Swapping side chains on a minibinder for a CheY-like protein

The starting design is a 66-residue, three-helix minibinder that rests its first two helices against a CheY-like chemotaxis protein from Paraburkholderia.

Target sequence (possibly a single domain): MTQRPPHEDEGQFALWRLKSPTSAVDSQSMVVAHAEVSVGESMALLLRLKGFVAVATSTMENLELMLEHWKPRVLLIDTRLCHADDFRFVRQAAGDAAFDGVLIVAMTNIFPEETARDIRQIGFDGLCRKPCPVWKLAEAL

Starting design: SDPYEEVGRLIRIAAEVESEEVAFNLRAALDELEYQVRRSPDRSERLLRIIRRLRRELRRVERALQ

Predicted structure:
Amino acid sequence: MTQRPPHEDEGQFALWRLKSPTSAVDSQSMVVAHAEVSVGESMALLLRLKGFVAVATSTMENLELMLEHWKPRVLLIDTRLCHADDFRFVRQAAGDAAFDGVLIVAMTNIFPEETARDIRQIGFDGLCRKPCPVWKLAEAL
Amino acid sequence: SDPYEEVGRLIRIAAEVESEEVAFNLRAALDELEYQVRRSPDRSERLLRIIRRLRRELRRVERALQ
């Protein structure tokens, strides 16, 4: 039984787990990890206009290096970056106390291979279907 | 964020728009930038003119992507 009409139930942004910031996270910071450099850069620009400290990166390797000593409040991850190793980073982060204050949000295409249930079970805290309306994330915080 | 610095980044990204997703993000950014400029005490007319030019350029690029 659907809880909403099909089009409305496929909203482009959802957070199913809200985490309070911890002292370990930079409360105004966001990272966009996106396979296409120009998409990540345009998203980070929009987030900076919304008042965040926002940066983009295009590989999981660079993302993980960035996260070794610093945690953003929000981490937006293009799921295409995660397929090769079955979302290893996210599965590990979901069980890692260092990420307790970090909202980990999937960016998925409009018809993704992964369902919203799959994304939640992997360990993401929310999703944003492309084209991702990042302003809704700013409103939720 | 500093509107003048973000306009410069917008101009650079807009020059190389290759996907509808980038165009979507830039349109949202132009909307937010215009909102901020119109609410600013100085209401920079120079920034508003730049924003209008960028919107025209973005529409041209969006049509070319179709």

Binder helix 1 lies along the target's Glu41, Ser42, Leu45, Arg48 and Leu49. Helix 2 follows the same target helix from Ser38 to Lys50 and also reaches Pro131, Pro133 and Trp135. All structures and binding outcomes here are computed, with no experiment behind them. Each variant is built on and compared with the reference, the best design so far.

1. Q: The binder's Leu33 rests against the target's Leu49. Would L33E be expected to raise or lower binding?

A: Lower it, most likely by a lot. Glu33 finds no steady partner, the binder shifts, and its Glu6 loses a salt bridge to the target's Arg48. New contacts with the target's His34 and Ser42 do not compensate. A charge is probably a poor neighbour for the greasy Leu49.

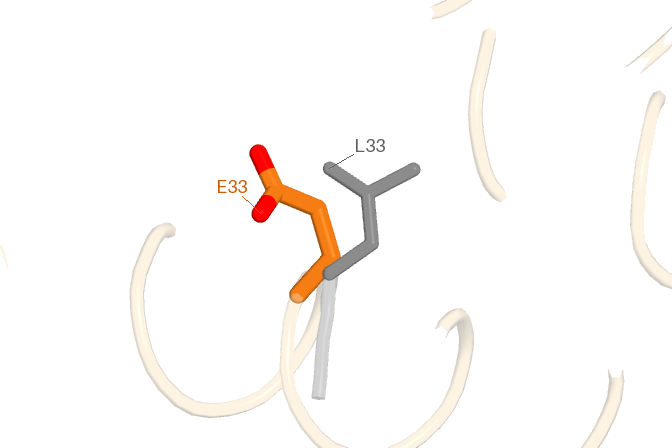
L33E with the old binder laid onto the new pose, old side chain gray and new orange; target residues, blue in these close-ups, are too distant to be drawn. Dashes in these pictures mark polar contacts in a single prediction; the discussion ignores those that don't recur across predictions.

2. Q: Binder Leu10 touches target Leu45, while binder Tyr4, Arg53 and Leu58 have no steady target contact. Is Y4E/L10V/R53S/L58V worth synthesizing for tighter binding?

A: Probably not, as predicted binding looks unchanged. Val10 still reaches Leu45, so a smaller hydrophobic group seems adequate, and the others stay off the interface.

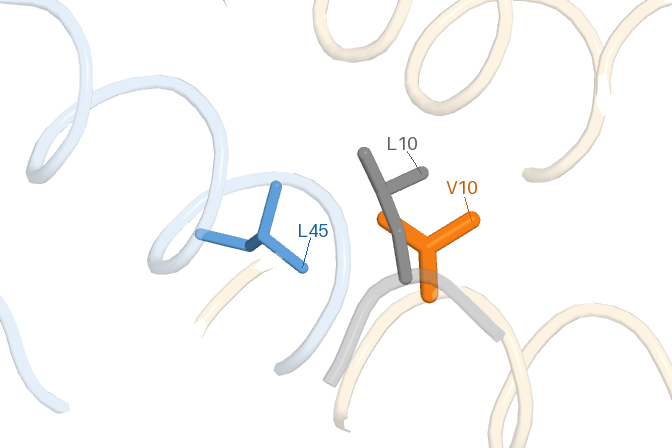
L10V with target Leu45.

3. Q: Binder Glu21 meets target Val39 and Lys130, near the like-charged Glu36. Binder Val22 touches target Ser38 and Val39, Ala29 grazes target Leu45, Leu46 and Leu49, and Leu33 meets Leu49. What is the net effect of E21L/V22Y/A29F/L33F?

A: A large predicted loss, with no reliable bound arrangement. Three new aromatic rings may crowd helix 2's contact face, though no swap can be singled out.

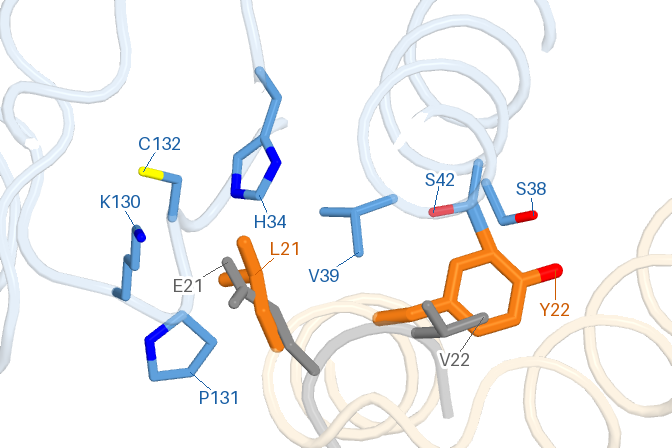
E21L and V22Y with target His34, Ser38, Val39, Ser42, Lys130, Pro131 and Cys132.

4. Q: Binder Glu6 pairs with target Arg48 and touches Leu49, and binder Arg9 sits near that same arginine. Binder Val22 meets target Ser38 and Val39, and Leu26 brushes target Ser42. With E6H/R9K/V22F/L26D, would this be a poorer binder?

A: Yes, a much poorer one by prediction, and its placement is uncertain. Giving up the salt bridge, enlarging position 22 and putting a charge at 26 could each contribute.

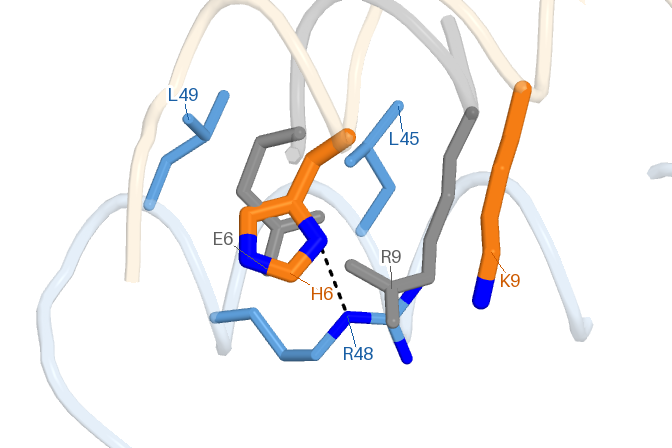
E6H and R9K with target Leu45, Arg48 and Leu49.

5. Q: The binder's Arg9 holds a positive charge close to the target's Arg48. Does R9V make the binder weaker?

A: Not weaker; it is predicted to be stronger. Val9 settles against target Leu45, as does binder Glu6. Binder Arg12 gains a salt bridge to target Glu41, and Asn25 reaches target Met43. The gain plausibly comes from trading repulsion for hydrophobic contact. This variant becomes the reference.

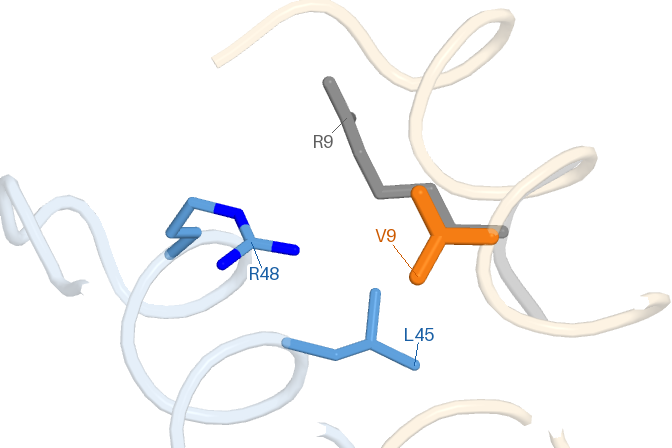
R9V with target Leu45 and Arg48.

6. Q: Binder Ala28 nestles against target Leu46 and Trp135. Is the A28P variant a weaker or stronger partner?

A: Much weaker, the prediction suggests. Pro28 keeps Trp135 but loses Leu46, and binder Ser1 lets go of target Arg48. Proline lacks the backbone NH needed for helical hydrogen bonding, so it probably distorts helix 2.

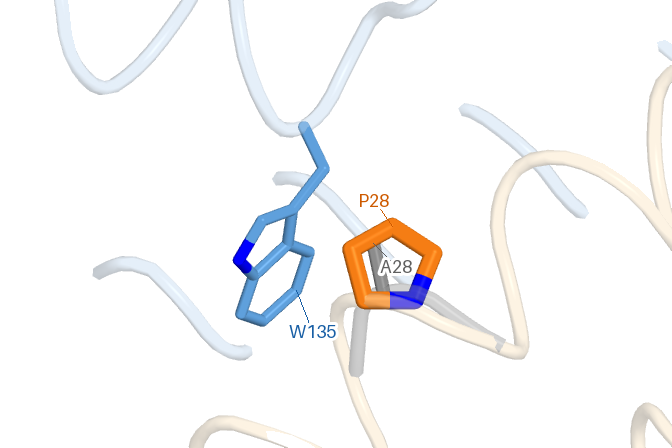
A28P with target Trp135, the old binder laid onto the new pose.

7. Q: Binder Arg12 pairs with target Glu41, and Ile13 touches target Glu41 and Ser42. Binder Phe24 lies against target Pro131, Pro133 and Trp135, and Glu32 meets target Leu49 and pairs with Lys50. Would R12F/I13V/F24L/E32D be expected to raise or lower binding?

A: Lower it sharply, most likely, as no convincing complex emerges. One salt-bridge partner is removed, another is shortened, and a ring well suited to prolines and tryptophan is gone. Their separate costs are unknown.

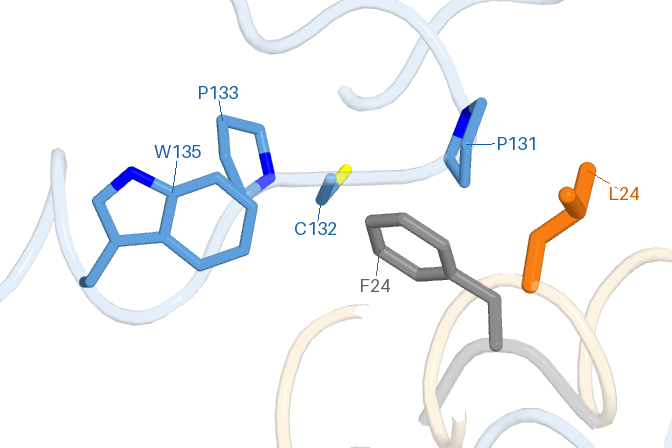
F24L with target Pro131, Cys132, Pro133 and Trp135.

8. Q: Binder Glu21 touches target Val39, Lys130 and Pro131, and Asn25 hydrogen-bonds to target Ser42 and touches Met43. Binder Ala28 meets target Leu46 and Trp135, and Leu33 now only grazes target Leu49. Is E21V/N25M/A28S/L33Y worth synthesizing?

A: No, it is expected to bind far worse, and it finds no dependable position. Methionine cannot reproduce asparagine's hydrogen bond, and serine brings polarity to a greasy patch, but neither is tested alone.

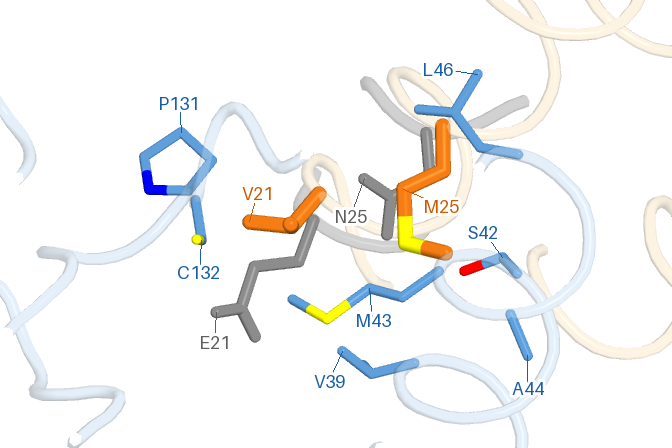
N25M and E21V, with the variant laid onto the earlier design's pose, beside target Val39, Ser42, Met43, Ala44, Leu46, Pro131 and Cys132.

9. Q: Binder Arg53, in helix 3, has no steady contact with the target. What is the net effect of R53S alone?

A: Essentially none is predicted. Ser53 also stays clear of the target, which probably explains the indifference.

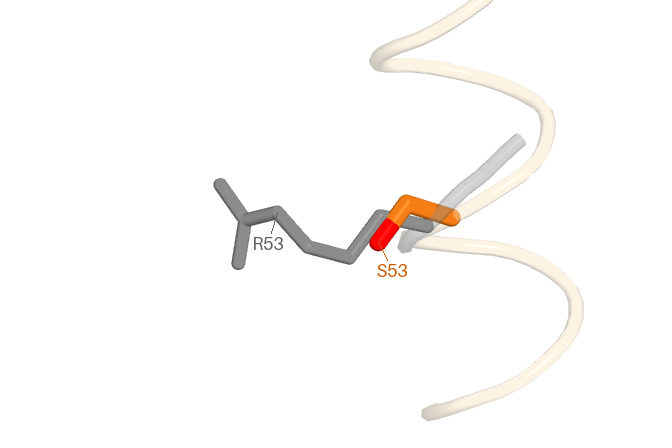
R53S, with no target residue near enough to draw.

10. Q: Its neighbour Arg52 also lacks a lasting target contact. With R52A, would this be a poorer binder?

A: No, it is modelled as about as good as before. Alanine suits a helix and makes no steady target contact here either.

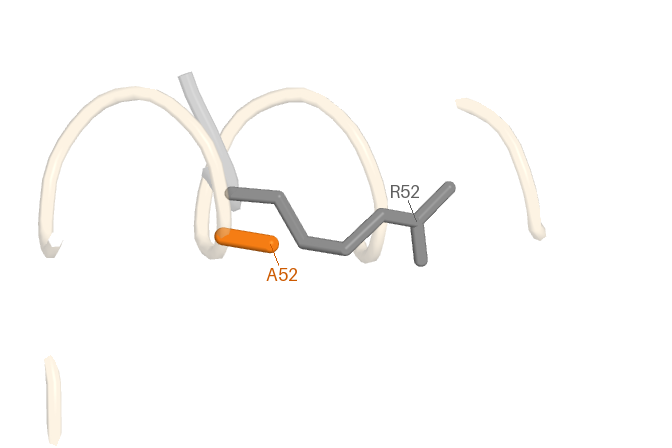
R52A, with no target residue in range.

11. Q: Binder Leu10 touches target Leu45, and Ile13 target Glu41 and Ser42. Binder Asn25 bonds to target Ser42, and Glu32 pairs with target Lys50. Does L10V/I13Y/N25Y/E32W make the binder weaker?

A: Yes, it is predicted to be far weaker. Val10 keeps Leu45, while Tyr13 moves to target Val37. Tyr25 spreads from target Val39 to Trp135 and hydrogen-bonds to the Cys132 backbone, and Trp32 bonds to the target's Leu49 backbone. However, the Ser42 hydrogen bond and Lys50 salt bridge vanish. The new bulk may be a poor substitute for those polar pairings.

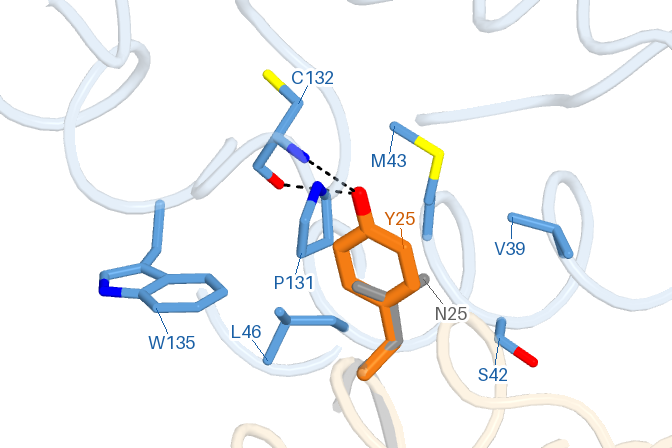
N25Y with target Val39, Ser42, Met43, Leu46, Pro131, Cys132 and Trp135.

12. Q: Binder Pro3 and Glu18 have no steady target contact, Ile13 touches target Glu41 and Ser42, and Gln36 hydrogen-bonds to the backbone of target Leu49. Is P3L/I13L/E18Q/Q36L a weaker or stronger partner?

A: Stronger, the prediction indicates. Leu36 leans on Leu49 and Leu3 brushes it, Leu13 keeps the same partners, and Gln18 stays free. Binder Ser1 loses target Arg48. Extra hydrophobic cover around Leu49 may explain the gain, though the swaps are not separated. All four carry forward in the new reference.

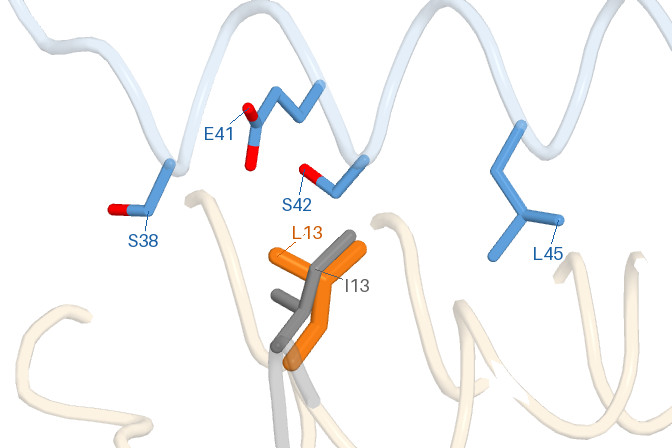
I13L with target Ser38, Glu41, Ser42 and Leu45.

13. Q: Binder Leu26 now sits against target Ser42. Would L26F be expected to raise or lower binding?

A: Lower it considerably, most likely. Phe26 has no steady target contact, and binder Asn25 loses target Met43. The ring probably fits poorly where leucine sat and unsettles its neighbour.

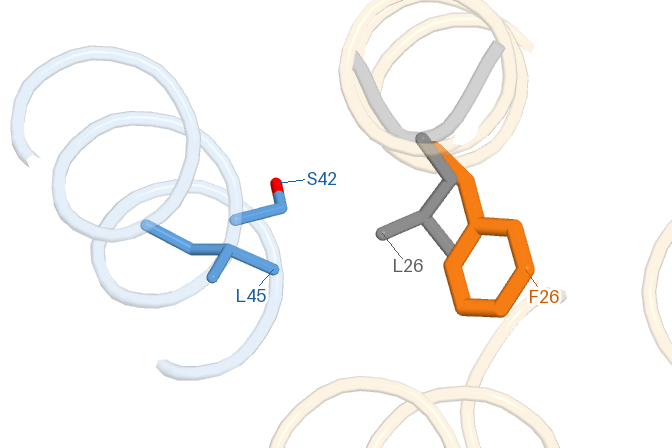
L26F with target Ser42 and Leu45.

14. Q: Binder Glu6 pairs with target Arg48 and touches Leu45 and Leu49. Binder Leu10 meets target Leu45, Val22 meets target Ser38 and Val39, and Leu33 meets target Leu49. Is E6Y/L10W/V22L/L33W worth synthesizing?

A: No, predicted binding is far worse, with no trustworthy docking arrangement. Every swap adds bulk and one removes a salt bridge, so crowding and lost attraction are both plausible.

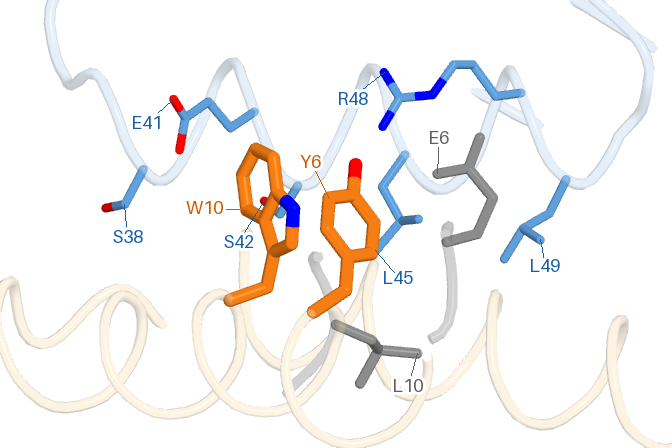
E6Y and L10W, with the variant laid onto the earlier design's pose, beside target Ser38, Glu41, Ser42, Leu45, Arg48 and Leu49.

15. Q: Binder Ile50, in helix 3, makes no steady target contact. What is the net effect of I50V?

A: No appreciable change is predicted. Val50 stays off the interface too, and losing one carbon seems tolerable.

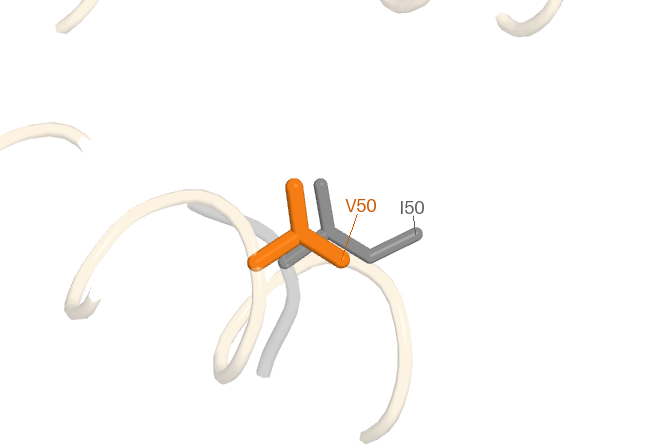
I50V, with no target residue close enough to show.

16. Q: Binder Glu6 pairs with target Arg48, and Glu21 touches target Val39, Lys130 and Pro131. Binder Leu26 meets target Ser42, and Leu33 target Leu49. With E6R/E21A/L26F/L33D, would this be a poorer binder?

A: Yes, it is expected to be much poorer, and no credible bound position appears. L26F already hurts the prediction alone, Asp33 echoes the acidic L33E swap, and Arg6 would likely repel Arg48.

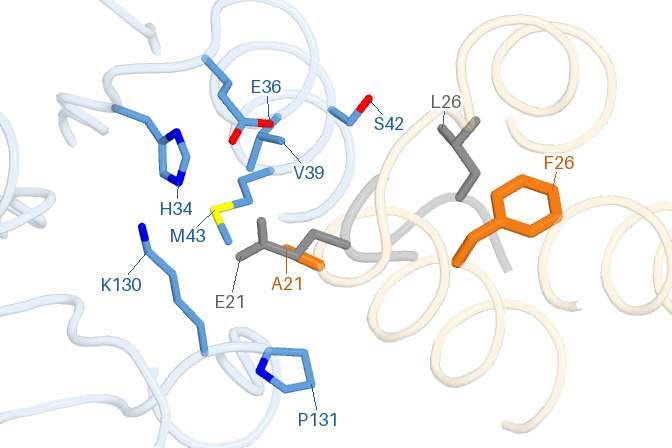
E21A and L26F with target His34, Glu36, Val39, Ser42, Met43, Lys130 and Pro131.

The best design is variant 12, which carries P3L/R9V/I13L/E18Q/Q36L relative to the start. It is predicted to bind far better than the starting design, with a confidently modelled interface.

Final design: SDLYEEVGVLIRLAAEVQSEEVAFNLRAALDELEYLVRRSPDRSERLLRIIRRLRRELRRVERALQ

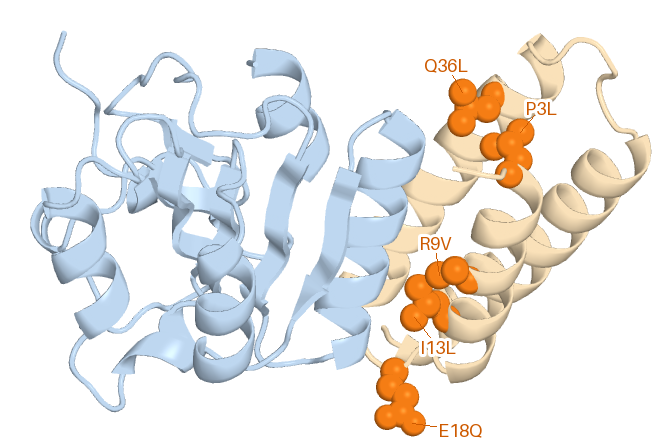
The final complex, target pale blue and binder pale orange, with side chains that differ from the start as orange spheres.

So what does this target want? The predictions favor aliphatic side chains along its Leu45, Leu46 and Leu49: binder Val9, leucine or valine at 10, Ala28, Ala29, Leu33 and Leu36. Binder Leu13, Val22 and Leu26 cover the stretch from target Ser38 to Ser42, and Phe24 supplies a ring for target Pro131, Pro133 and Trp135. The best design also keeps binder Glu6 paired with target Arg48, Glu32 with Lys50, and Asn25 with Ser42, plus Glu21 beside target Lys130, although none of these is tested alone.

The predictions argue against arginine at binder position 9, phenylalanine at 26, proline at 28, an acid at 33, and several bulky aromatics added to the interface at once. The swaps tried in helix 3 make little predicted difference.